The starting design is a 94-residue minibinder that lays its first and fourth helices across the strands and loops of the ATP synthase epsilon chain from Helicobacter.

Target sequence: MENLTLSIVTPYGSIYNGEVKYVVIPGSEGEFGVFPGHCNLLSLLKVGVIEFENLEGNKGLVAINWGHAQISDTDVNIIADGAVAIAGNTESEIVAAISDAKTLLKEASDDSALFGMVVSRVESDYKNFIK

Starting binder: SKELRKQIVKLKRELNKLAIKYGESEDKEEKKELQKKIIEVIFKIYKKLPESYLKEKEDYYEEIKKNADDKMIFMYYVTQFIKLAVKGVDELNN

Structure prediction before any mutation:
Amino acid sequence: MENLTLSIVTPYGSIYNGEVKYVVIPGSEGEFGVFPGHCNLLSLLKVGVIEFENLEGNKGLVAINWGHAQISDTDVNIIADGAVAIAGNTESEIVAAISDAKTLLKEASDDSALFGMVVSRVESDYKNFIK
Amino acid sequence: SKELRKQIVKLKRELNKLAIKYGESEDKEEKKELQKKIIEVIFKIYKKLPESYLKEKEDYYEEIKKNADDKMIFMYYVTQFIKLAVKGVDELNN
């Protein structure tokens, strides 16, 4: 019954806004999950990926370079400098999104394992990603 | 309005950088300076937002100033203002 409202924005526009069951975010001290009822928290975010599941069970993946998250019992508000949602209505759109995400992550970090994680998650569940 | 959009985007990028620096800082004097800069940039954005957001932008701006000595509440309202500014820029494109 309880849900989170997830908002991810950059200076250029909104990347995602919707209700989710949970979200996993790349906190500066490590990745952590947020569920409904989480205490109030301000978290600094490092380069990484945000993973969430909407109410229909579809997964979402958003690459970010850096930012912060304002967390409450019902909301997660993420402000990122740059972000790329892995989403699209066609395979070519999703491939383009993956390429853009790789570029963002490379500009922000030298972590090749992070790139592998993005690709692996998308290849295993790409049909379930948010459109 | 295209030129205005570019101005607001530039200000939002500056605001994002200041917010991160503020969140990372442990120096009381540096945090105070960053807070002042954050409020200044927010006011610049505030003046450029459409009048259709007048109540919302006034409410968030006042709460930001009012809560300057509470980091969590200050950042909550700064975050809400950033979200409003994103919405307002999208409407300027129309």

On the binder's first helix, V9, K12 and R13 gather around the target loop bearing P11 and Y12, while I20 and E24 reach the target's W66, H68 and L44. The fourth helix runs from M72, beside target L42, to V86, beside target G13. All structures and binding effects described here are computed predictions, not laboratory measurements. Each variant is built on, and compared with, the best design so far, called the reference.

M75Q sharply decreases predicted affinity. In the starting design, the binder's methionine lies against target L42 and H68; with glutamine, no reliable bound arrangement emerges. A polar amide probably suits this partly nonpolar patch poorly.

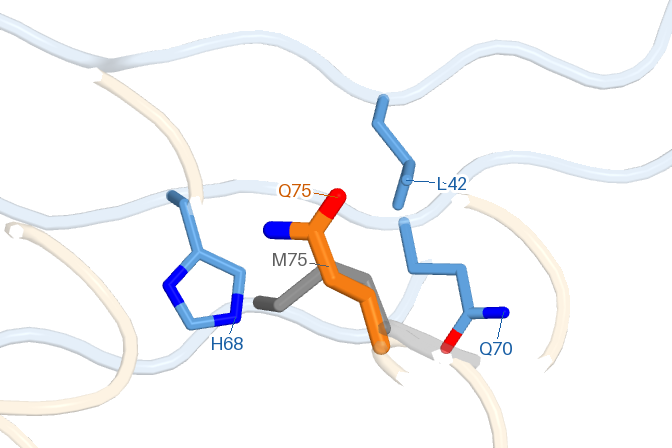
M75Q beside target L42, H68 and Q70, with the old side chain gray, the new one orange and target residues blue. Dashes in these pictures mark polar contacts in a single prediction; the text follows the consensus of the predictions, so the two can differ.

K12L+Y76K is a far better predicted binder and becomes the reference. Binder L12 still touches target P11, without the lysine's backbone hydrogen bond, and K76 only grazes target Q70, where the tyrosine rested. Elsewhere, binder V89 gains contact with target Y12, while D90 meets target G13 and hydrogen-bonds to the S14 backbone. Leucine plausibly suits the nonpolar proline ring, but neither replacement can be credited alone.

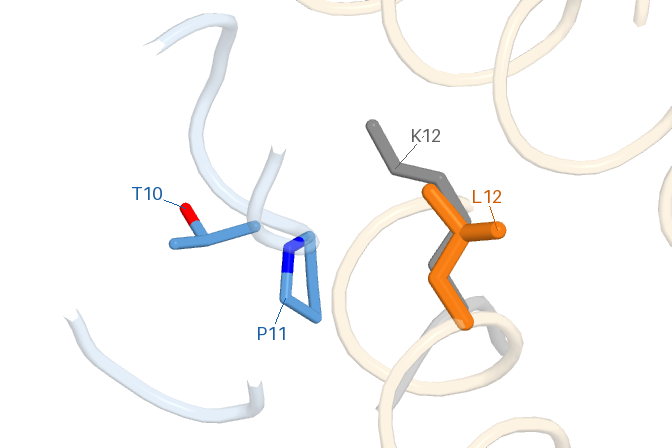
K12L near target T10 and P11.

D90M is predicted to destabilize the complex. Methionine touches target G13 and S14, but the aspartate's hydrogen bond is gone, and binder R5 and R13 each lose an interaction with target Y12. Nonpolar contact seems an inadequate substitute here.

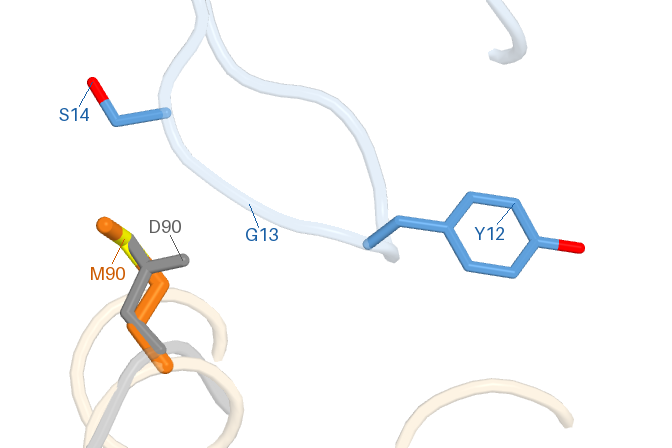
D90M with target Y12, G13 and S14.

With R13Y+I82V, predicted affinity decreases steeply. In the reference, binder R13 rests against target P11 and Y12, hydrogen-bonds to Y12 and forms a salt bridge with D81, while binder I82 meets target I79. The variant cannot be placed with confidence. Losing the charge, shortening the nonpolar side chain or both could be responsible.

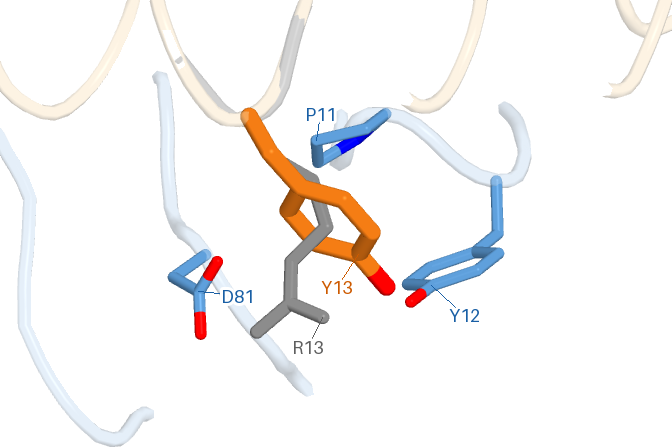
R13Y overlaid on the reference pose, with target P11, Y12 and D81.

D90S makes a much poorer predicted binder. Serine only brushes target Y12 and G13 and appears too short to keep the bond to the S14 backbone. Binder R5 and R13 also lose their hydrogen bonds to target Y12, suggesting a looser hold on the whole loop.

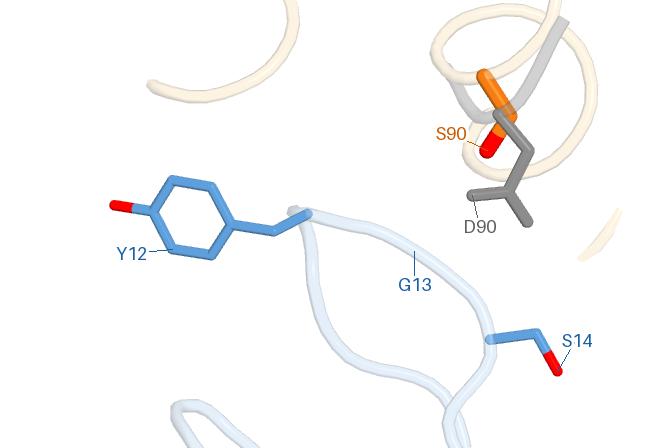
D90S beside target Y12, G13 and S14.

E24L+T79F is predicted to destabilize the complex severely. Binder E24 ordinarily touches target L44, and T79 hydrogen-bonds to target H68 amid Q70, N77 and I79. The variant has no convincing docked position. Phenylalanine lacks the hydroxyl and may crowd the site, although its effect is not separated from that of E24L.

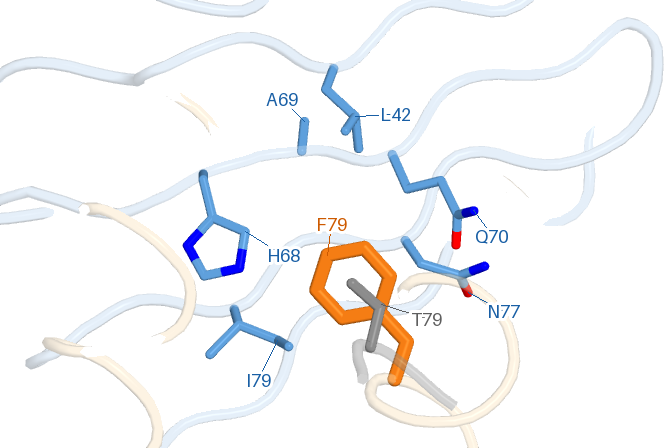
T79F among target L42, H68, Q70, N77 and I79.

For T79S+I82R, the decrease in predicted affinity is large. Binder S79 loses the hydrogen bond to target H68 and scarcely reaches its neighbors, while R82 stays against target I79. Threonine's missing methyl group may matter, as may placing a charge beside a hydrophobic residue.

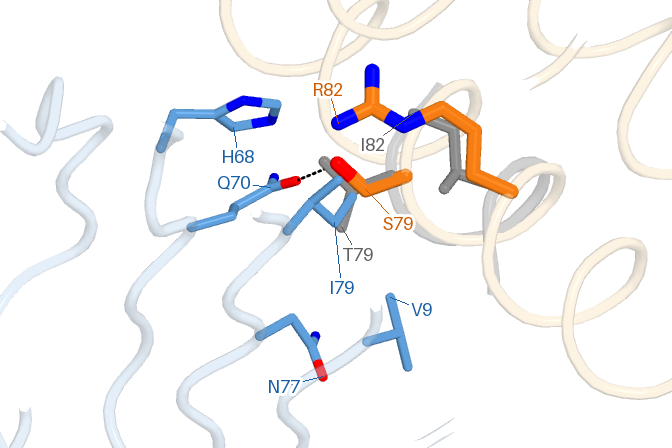
T79S+I82R with target V9, H68, Q70, N77 and I79.

A19Y yields a poorer predicted binder. Tyrosine leans on target H68, which alanine hardly reached, but binder M75 loses its own contact with that histidine. The large ring may be displacing a useful neighbor.

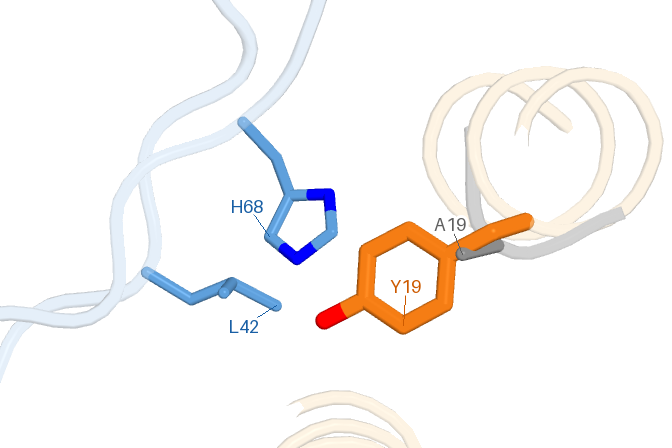
A19Y near target L42 and H68.

R13Q+E24F decreases predicted affinity, and the binder sits differently. Its residue 13 leaves target P11, Y12 and D81 for Q70, while residue 24 moves from target L44 to S7, V9, S14, Y16 and N17. These new contacts belong to another arrangement, so they say little about how phenylalanine would fit the original site.

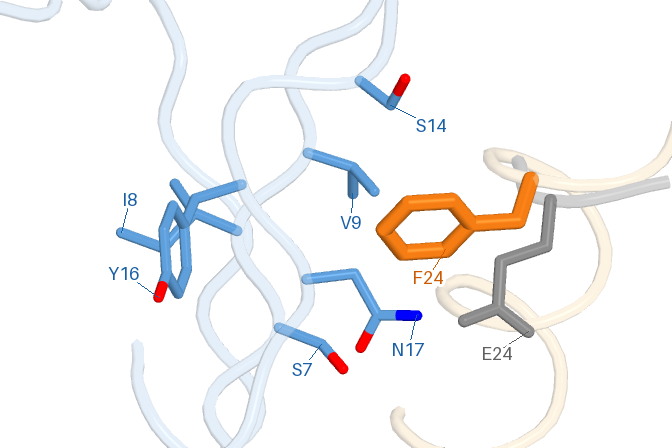
E24F with the reference binder overlaid on the variant's pose, near target S7, V9, S14, Y16 and N17.

D90Y is expected to destabilize the complex greatly. No dependable pose remains in which to read the tyrosine's contacts. As with methionine and serine, a likely problem is failure to reproduce the aspartate's fit against target G13 and the S14 backbone.

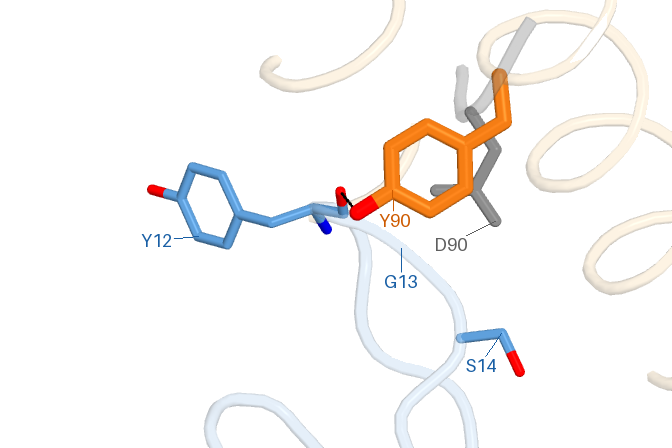
D90Y with target Y12, G13 and S14.

N16F increases predicted affinity and joins K12L+Y76K in the reference. Where asparagine touched target W66, phenylalanine settles among target V9, T10, P11, I79 and A80. Covering this largely hydrophobic patch apparently outweighs the packing lost between binder R13, K17 and M75 and target Y12, W66 and H68, respectively.

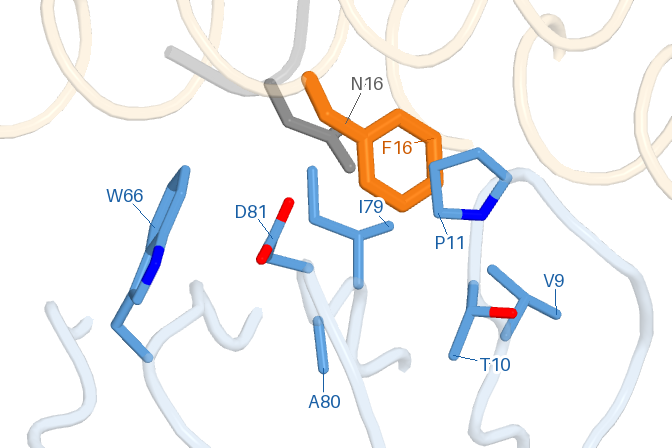
N16F among target V9, T10, P11, W66, I79 and A80.

I64A+D90E is a far poorer predicted binder. Glutamate keeps the aspartate's interactions with target G13 and S14, but binder R5 loses its bond to target Y12, and binder V9 parts from target P11. Position 64, on the binder's third helix, has no lasting target contact either way. Alanine might weaken the fold, or the longer acid might shift the binder; the contacts do not settle which.

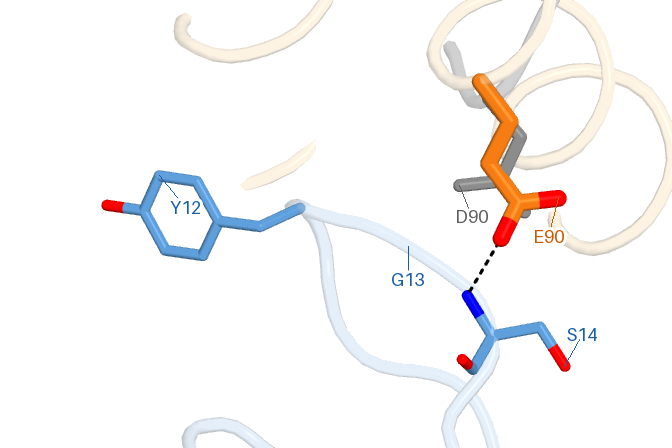
D90E beside target Y12, G13 and S14.

With R13V+D90Y, predicted affinity falls sharply, and the binder finds no well-defined position. The pair removes side chains that hydrogen-bond to target Y12 and S14. Since D90Y was very damaging alone in an earlier reference, the valine's share is uncertain.

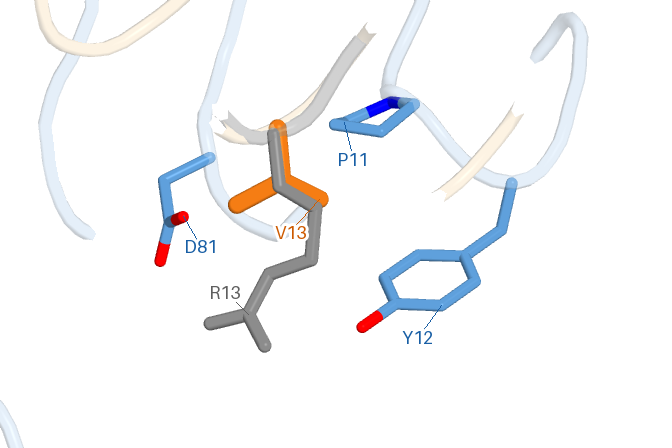
R13V overlaid on the reference pose, with target P11, Y12 and D81.

A19V+I20R is predicted to stabilize the complex, and both replacements are carried forward. Binder residue 19 goes from skimming target I79 to resting on H68, while residue 20 keeps target W66 but gives up G67 and H68. Binder K17 and T79 pick up target W66 and Q70, respectively, and F16 loses target V9. Valine may fit where tyrosine was too bulky, and arginine can pair well with a tryptophan ring, but their contributions are not isolated.

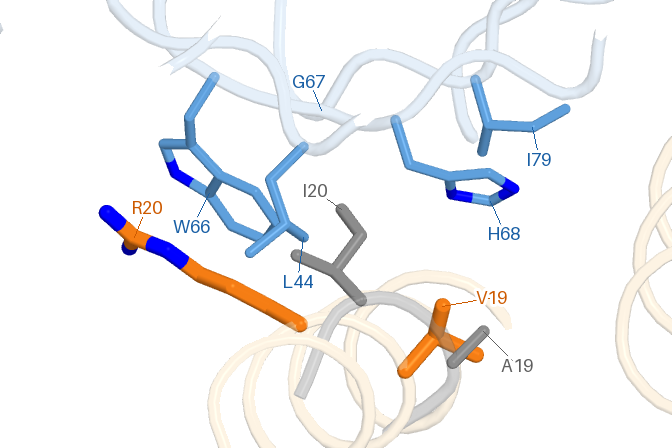
A19V+I20R with target L44, W66, G67, H68 and I79.

F16L+R20K leaves predicted affinity about the same, so the reference stands. Binder L16 retains target P11 and I79 and trades T10 and A80 for W66 and D81, while K20 stays on target W66. Binder R13 gains contact with target Y12 as T79 loses target N77. Keeping one side chain hydrophobic and the other positive may be enough.

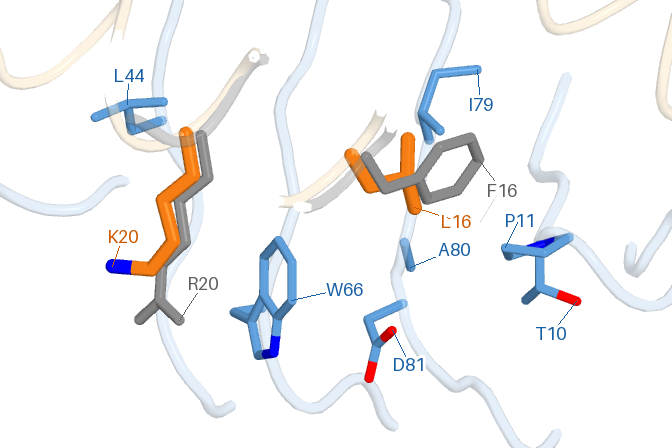
F16L+R20K near target T10, P11, W66, I79, A80 and D81.

R5E is essentially neutral for predicted affinity and is not kept. The arginine's hydrogen bond to the target Y12 backbone disappears, and glutamate makes no persistent contact. That bond therefore seems dispensable, even though its loss accompanied several poorer variants.

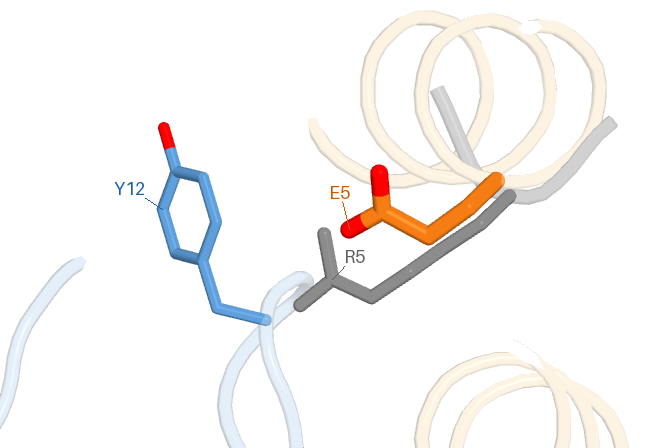
R5E with target Y12.

G23S gives a comparable predicted binder, leaving the reference in place. Serine sits more fully against target L44 than glycine did and hydrogen-bonds to target H68. Binder K17 loses target W66, however, which may offset the gain.

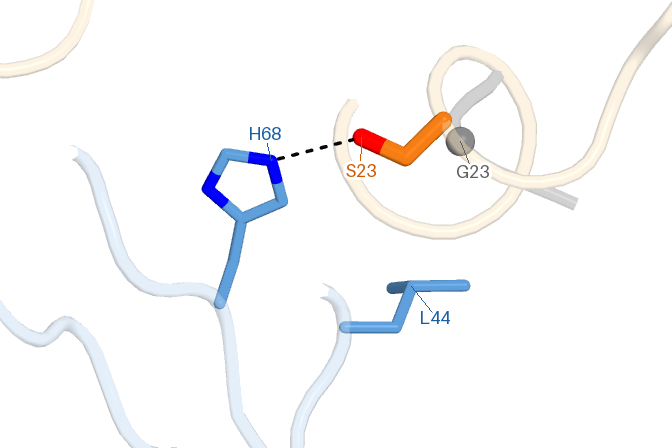
G23S beside target L44 and H68.

With G23M+E24R, predicted stability hardly changes, and neither replacement is adopted. Methionine extends over target L42, S43, L44 and H68, and arginine keeps the glutamate's contact with L44. Binder V19 loses target H68, so the added bulk may simply exchange one contact for others.

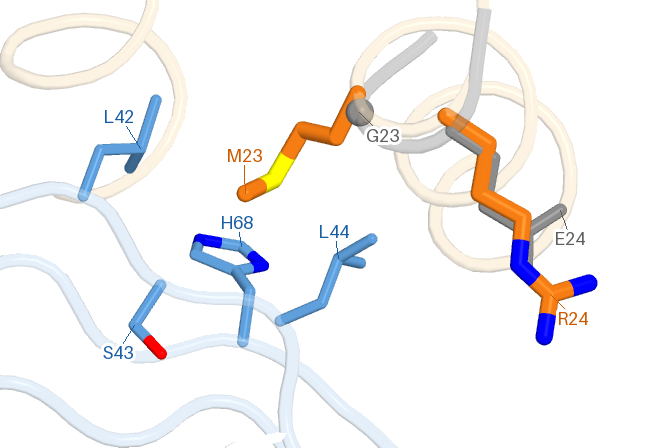
G23M+E24R with target L42, S43, L44 and H68.

The best design overall carries K12L+N16F+A19V+I20R+Y76K. It is a far better predicted binder than the start, with a confidently modelled interface.

Final binder: SKELRKQIVKLLRELFKLVRKYGESEDKEEKKELQKKIIEVIFKIYKKLPESYLKEKEDYYEEIKKNADDKMIFMKYVTQFIKLAVKGVDELNN

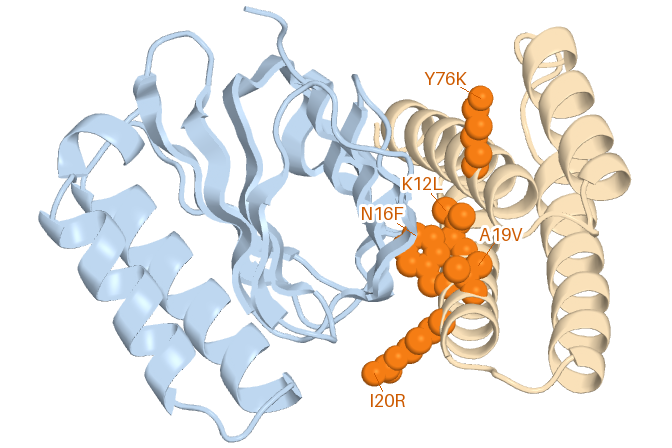
The whole final complex, with the target pale blue, the binder pale orange and side chains that differ from the start as orange spheres.

Against this target, the predictions favor a first helix with nonpolar side chains at binder positions 12 and 16, covering target P11 and the patch around I79. They also favor a compact V19 against target H68 together with a long, positive residue at 20 beside target W66. Of these gains, only that from F16 is isolated. Binder R13 looks worth keeping by the target's P11 loop, though it is only ever replaced in pairs. Binder positions 5 and 23 appear tolerant.

On the fourth helix, the predictions favor M75 against target L42, T79 against target Q70 and N77, and I82 against target I79, the latter two on paired evidence. K76 comes with L12, and its own role is unresolved. The clearest preference is for aspartate at binder position 90, hydrogen-bonded to the target S14 backbone. The changes to avoid are replacing that aspartate, putting a polar amide at 75 and placing a large ring at 19, where added contact comes with lower predicted affinity.